The target is human Jerky protein homolog-like (JRKL): LQPEQIYNADETGLFWKCLPSRISVIKGKCTVPGHKSIEERVTIMCCANATGLHKLKLCVVGKAKKPRSFKSTDTLNLPVSYFSQKGAWMDLSIFRQWFDKIFVPQVREYLRSKGLQEKAVLLLDNSPTHPNENVLRSDDGQIFAKYLPPNVASLIQPSDQGVIATMKRNYRAGLLQNNLEEGNDLKSFWKKLTLLDALYEIAMAWNLVKPVTISRAW

The starting nanobody, numbered sequentially like the target: EVQLVESGGGLVQPGRSLTLSCAASGSIFSRYYMGWYRQAPGKQRELVAAISGGSTLYADSVKGRFTISRDNAKNSIYLQMNSLRPEDTALYYCAALEWGSTYYDYWGQGTQVTVSS

Modelled complex:
Amino acid sequence: LQPEQIYNADETGLFWKCLPSRISVIKGKCTVPGHKSIEERVTIMCCANATGLHKLKLCVVGKAKKPRSFKSTDTLNLPVSYFSQKGAWMDLSIFRQWFDKIFVPQVREYLRSKGLQEKAVLLLDNSPTHPNENVLRSDDGQIFAKYLPPNVASLIQPSDQGVIATMKRNYRAGLLQNNLEEGNDLKSFWKKLTLLDALYEIAMAWNLVKPVTISRAW
Amino acid sequence: EVQLVESGGGLVQPGRSLTLSCAASGSIFSRYYMGWYRQAPGKQRELVAAISGGSTLYADSVKGRFTISRDNAKNSIYLQMNSLRPEDTALYYCAALEWGSTYYDYWGQGTQVTVSS
Repeated sequence: LQPEQIYNADETGLFWKCLPSRISVIKGKCTVPGHKSIEERVTIMCCANATGLHKLKLCVVGKAKKPRSFKSTDTLNLPVSYFSQKGAWMDLSIFRQWFDKIFVPQVREYLRSKGLQEKAVLLLDNSPTHPNENVLRSDDGQIFAKYLPPNVASLIQPSDQGVIATMKRNYRAGLLQNNLEEGNDLKSFWKKLTLLDALYEIAMAWNLVKPVTISRAW
Repeated sequence: EVQLVESGGGLVQPGRSLTLSCAASGSIFSRYYMGWYRQAPGKQRELVAAISGGSTLYADSVKGRFTISRDNAKNSIYLQMNSLRPEDTALYYCAALEWGSTYYDYWGQGTQVTVSS
């Protein structure tokens, strides 16, 4: 397999209403007046190939079925692949749906566009939120998942921490730029921020992650 | 109230280029996530490109071929479409989402782009 045919996915939590303040950065936790941190958390899954030239749409798991900032999302695709779950956690069902309905088709289209065989592997850690690898296969078996041994997974997953950290920095920078345009204090800024704003900002933040950042993380 | 007016659509041959324009009225233009969406017959409306504060986002199907840009002085966004293909045929909509709003999205009426021999 070529590097373009080798994919990895990793998950992170995002408190999407949090910007680092001097106090929040010191404690490593964000506090926003009048908000519960659990209701404001989403799970984000990043997926890219080893070259970084194919970054899939972010997968976001949140509690709400429809973000409140749009009256109707039926006529508009979100800038991310959005799933709802009671606690905003990735689970086996969501992961399988993402693999079958999003990962496989997007990987086929990318590989076809590059003149490569539609054959790929998704390298994963062995997490309880991931289904058995036997069910993570395309119909022709050419696109499939492979779980890494714990000692190998820890080496690869720590490399992805740099990619996730870069994405989160880009997200916060984008929010700060919007705040400067508003001229509001931080409390007013946070009260206005909607889930839909966050989905657009994190999608743009992911787009800003350069291929070289991803390829070096391998 | 924000009104969005698209222009620049038309019939073109494959491989050619078009530029779409969208003028916004009555708004704080810099506060909006603005973008281009398209809908082919029988398909869902899909995001083509979006722009906010200098950051851009593109659908995979148009990366490298389409470029979104913004002119804040003219309250306008543009979509430069190069190397057009028959599958780019669709009704193209300009849309705006005001940052921080929970109730409004704004759509233009659309401009038709048809790519055919």

Every structure and binding outcome here comes from a prediction, not a measurement.

## Trial 1: Across two loops

G53N and S55Y change the binder's CDR2 loop, and G100N and Y103N change CDR3. The starting design has no reliable pose, so its contacts are unknown. Relative to the start, the predicted interaction is weaker. The variant cannot be placed reliably either, leaving the drop unexplained.

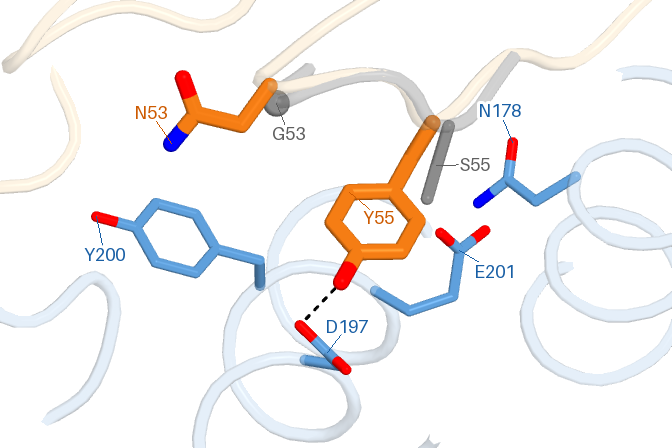
S55Y and G53N by target N178, D197, Y200 and E201 (blue), with old side chains gray, new ones orange and the old binder overlaid on the new pose. Here and below, any dashes link polar atoms that lie close in one sampled model; the text follows the consensus of the predictions, so the two can differ.

## Trial 2: CDR1 and CDR3

R31S, A96R, T102Y and Y104F also go into the starting design. This variant is a far stronger predicted binder, and all four replacements carry forward.

Binder S31 meets target N178 and hydrogen-bonds to E182. Binder Y102 rests on target T194, while F104 pairs backbones with target S69 and leans on Y200. R96 makes no lasting contact. The small serine and the rings may help seat the loops, but none is tested alone.

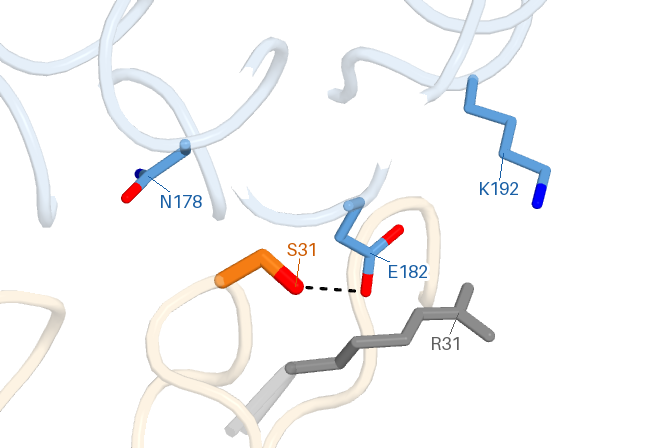
R31S beside target N178, E182 and K192.

## Trial 3: Moving tyrosines

S55Y, Y102T and Y103T replace residues touching, respectively, target M204, T194 and the loop bearing R68, F70 and K71. Predicted binding holds about steady, so the best design so far stays. Binder Y55 reaches target N170, G174 and L208, but CDR1 loses hydrogen bonds to target E181 and E182, perhaps offsetting that gain.

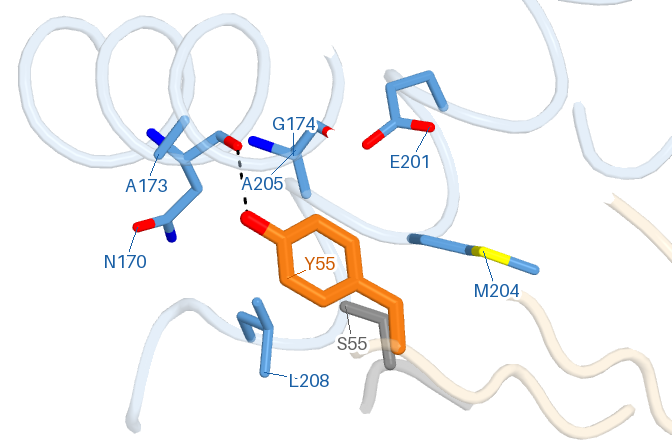
S55Y among target N170, G174, E201, M204 and L208.

## Trial 4: Valine and lysine

L97V shortens a side chain lying on target L196, and Y102K replaces the ring on T194. The modelled interaction is neither clearly stronger nor weaker, and neither replacement is kept. Binder V97 touches target L196 and Y200, and K102 pairs backbones with target S69. The ring at 102 appears dispensable.

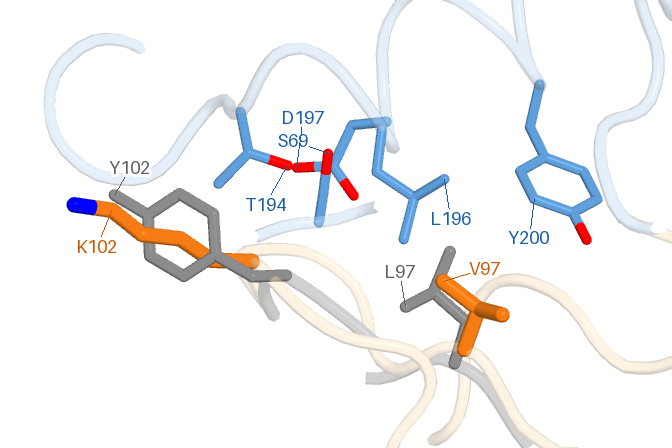
Y102K and L97V near target S69, T194, L196 and Y200.

## Trial 5: Changing three rings

Y33M, T56S, Y102L and F104S come together. Binder Y33 lies against target D197, Y200 and M204 and hydrogen-bonds to E201. T56's backbone bonds to target N207, Y102 touches target T194, and F104 meets target S69 and Y200.

The variant is a far weaker predicted binder, with no dependable pose. Removing the rings around target Y200 is a plausible cause, though it is not isolated.

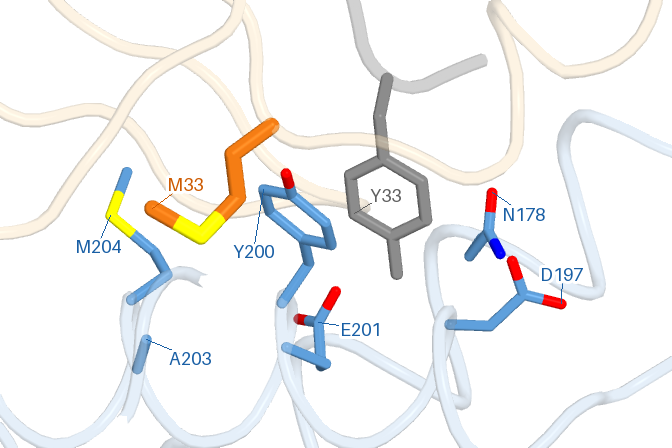
Y33M near target D197, Y200, E201 and M204.

## Trial 6: Charge in CDR3

E98T, Y102R and F104Y alter residues that respectively graze target D197, rest on T194, and meet S69 and Y200. Predicted binding weakens. Binder Y104 hydrogen-bonds to target Y200 but lacks the backbone pairing with S69. R102 makes only glancing contacts, and Y33 loses its hold on target D197. These losses may outweigh the new bond.

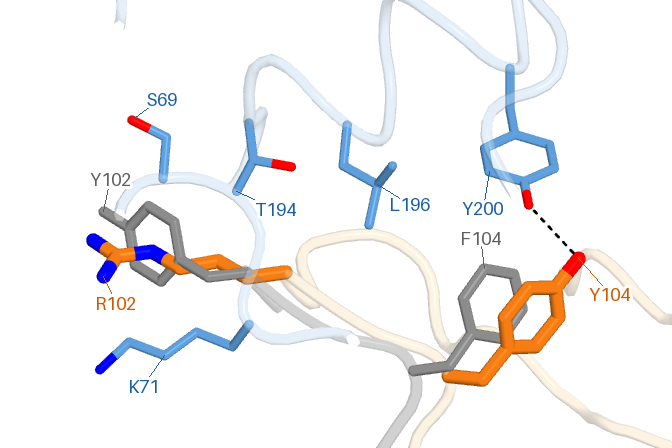
Y102R and F104Y near target S69, K71, T194 and Y200.

## Trial 7: Positions 27, 28 and 102

S27F and I28T replace residues with no stable partners, while Y102D replaces the ring on target T194. The predicted interaction is about as strong as before, and nothing is kept. Binder F27 stays unengaged, and T28 and D102 only brush the target, suggesting these positions are peripheral.

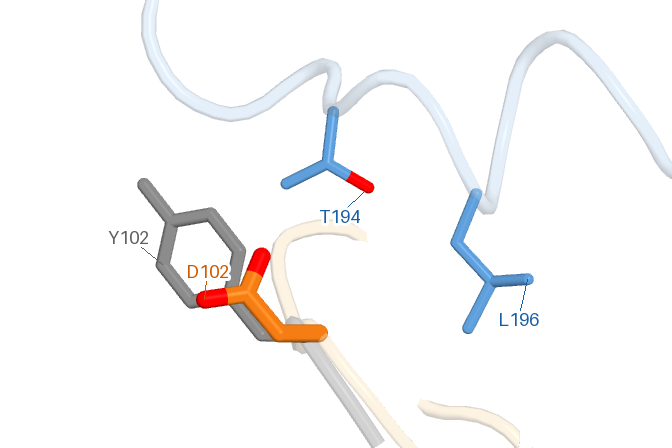
Y102D beside target T194 and L196.

## Trial 8: Arginine in CDR2

S55R changes the serine on target M204. With it come Y102D, Y103T and F104Y, at positions touching target T194, the loop around S69, and Y200. This variant is a far stronger predicted binder and becomes the best design so far.

Binder R55 forms a salt bridge with target E201, hydrogen-bonds to N178 and lies along M204 and L208. Binder Y104 hydrogen-bonds to target Y200 and the backbone of N77. Arginine's long stem and charged tip seem well suited to a greasy patch beside an acid. The other replacements each appeared earlier without a gain, which points to R55, although the combination may matter.

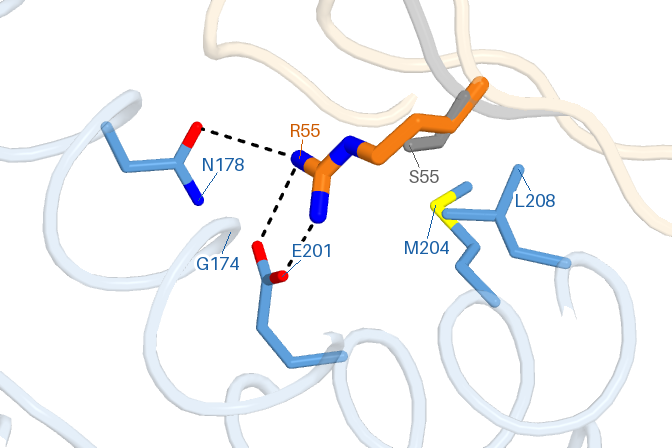
S55R among target N178, E201, M204 and L208.

## Trial 9: Positions 33, 99 and 104

Y33V, W99M and Y104Q replace aromatic residues. Both tyrosines press on target Y200, and Y33 hydrogen-bonds to target N178 and E201. Binder W99 covers a patch including target L175, F189 and L193. Predicted binding weakens.

V33 retains only target Y200, M99 covers less of its patch, and Q104 disengages. Lost ring surface and hydrogen bonds probably share the blame.

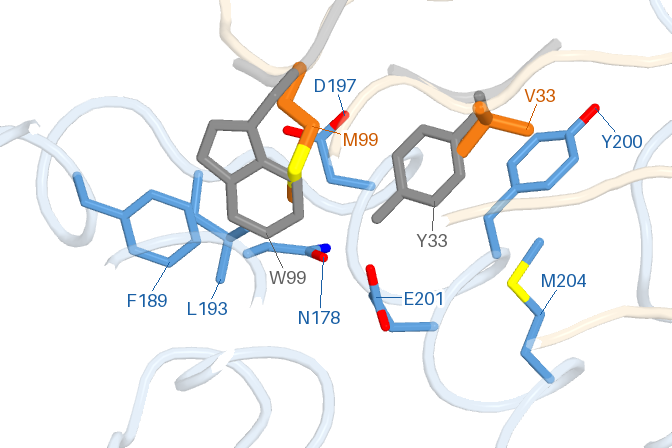
W99M and Y33V near target F189, L193, Y200 and E201.

## Trial 10: Rearranging charges

R55S, E98T and D102K change the arginine paired with target E201, a glutamate grazing D197 and an aspartate on S69. Relative to the best design so far, the computed interaction is far weaker. Binder S55 reaches only target M204, while T98 and K102 touch lightly. The missing salt bridge and packing at 55 are the likeliest explanation.

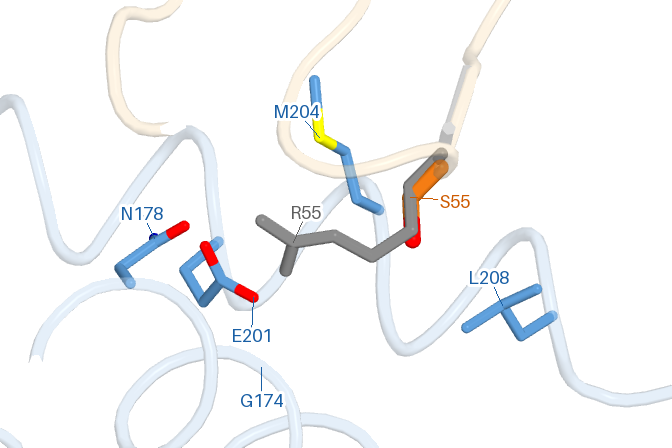
R55S near target N178, E201, M204 and L208.

## Trial 11: CDR2 and CDR3

Next come I51M, R55N, G100E and D102T. Binder I51 skims target M204, R55 pairs with target E201, G100's backbone bonds to target D197, and D102 touches target S69. The variant is a far weaker predicted binder, and its placement becomes uncertain. Asparagine cannot supply the salt bridge, and glutamate at 100 may crowd or repel target D197.

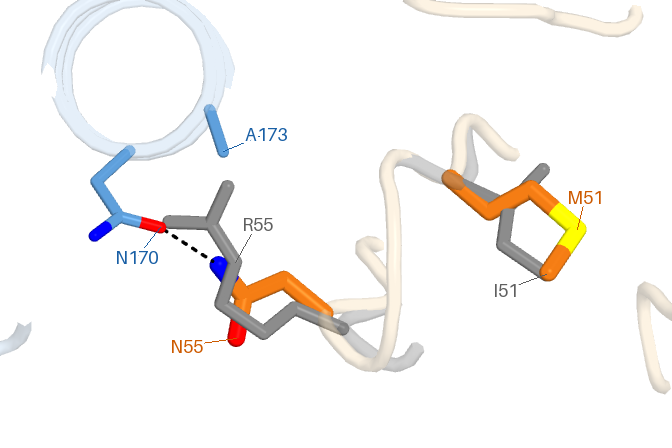
R55N and I51M near target N170 and A173, with the old binder overlaid on the new pose.

## Trial 12: Tyrosine at 57

L57Y alone replaces a leucine against target P79, A203 and M204. Predicted binding holds about steady, so leucine stays. The tyrosine still meets target P79 and A203, suggesting that either side chain covers this nonpolar surface adequately.

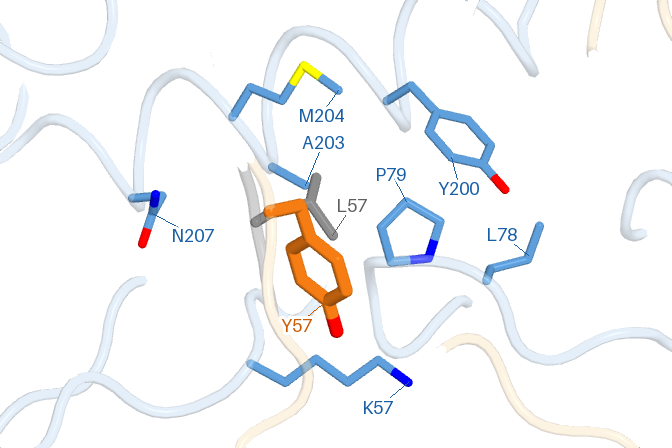
L57Y beside target P79, A203 and M204.

## Trial 13: Across three loops

L57Y returns with Y32N, W99F and S101R. Binder Y32 grazes target E182, L57 sits by target P79, W99 covers the patch around target F189, and S101's backbone bonds to target T194. The predicted interaction is stronger, and all four carry forward.

Binder F99 nestles against target F189, K192, L193 and D197. R101 keeps the backbone bond, Y57 touches target P79, and N32 has no steady partner. The smaller ring may fit better, or arginine may complement nearby target acids, but the contacts do not settle it.

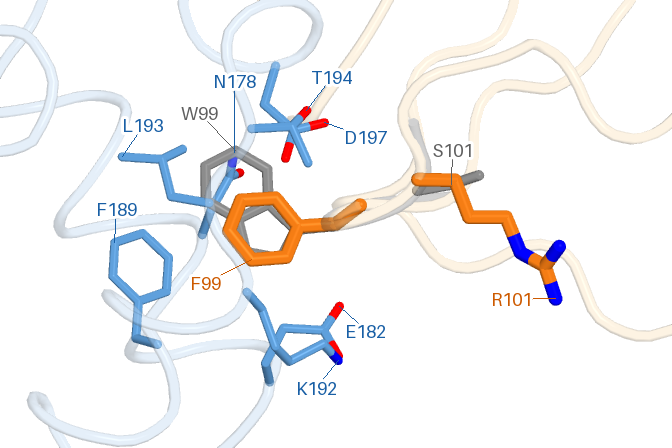
W99F and S101R near target F189, K192, L193, T194 and D197.

## Trial 14: Methionine at 57

Y57M replaces the ring on target P79. The variant is predicted to be about equally effective, so tyrosine stays. Methionine additionally reaches target Y200, A203, M204 and N207, but binder L47 loses target Y200. Touching more residues need not improve a design.

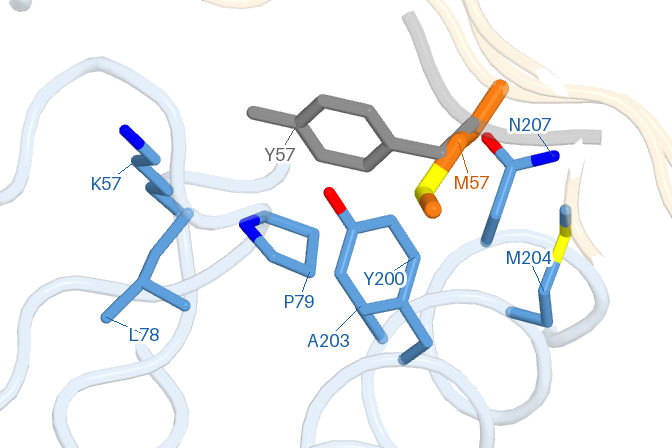
Y57M among target P79, Y200, A203, M204 and N207.

## What JRKL wants from a binder

The best design overall, from trial 13, is predicted to bind far better than the start: EVQLVESGGGLVQPGRSLTLSCAASGSIFSSNYMGWYRQAPGKQRELVAAISGGRTYYADSVKGRFTISRDNAKNSIYLQMNSLRPEDTALYYCARLEFGRDTYDYWGQGTQVTVSS

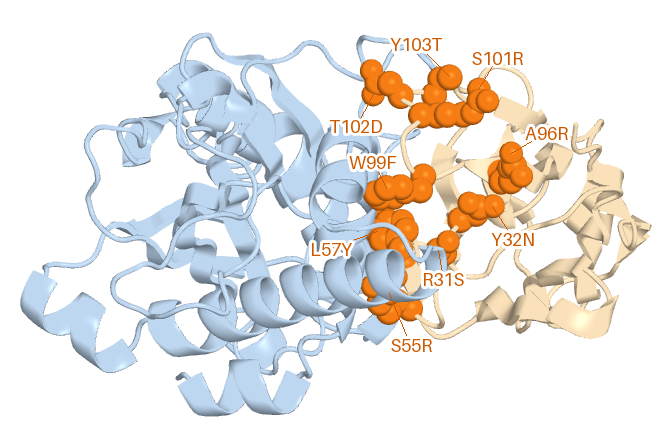
The final complex, with the target pale blue, the binder pale orange and side chains that differ from the start as orange spheres.

The predictions favor a binder that grips the target's helical surface around N178, Y200, E201 and M204. On the binder, that means arginine at 55 to pair with target E201, tyrosines at 33 and 104 to combine hydrogen bonding with packing on target Y200, and an aromatic ring at 99 against target F189 and L193. Serine at 31 bonds to target E182, and the backbone of G100 and R101 holds target D197 and T194. Position 57 accepts leucine, tyrosine or methionine, and 102 tolerates varied chemistry.

The predictions disfavor short neutral residues in place of R55, stripping the rings from 33, 99 and 104, and possibly an acid at 100. These preferences come from grouped replacements, so each residue's share remains an inference.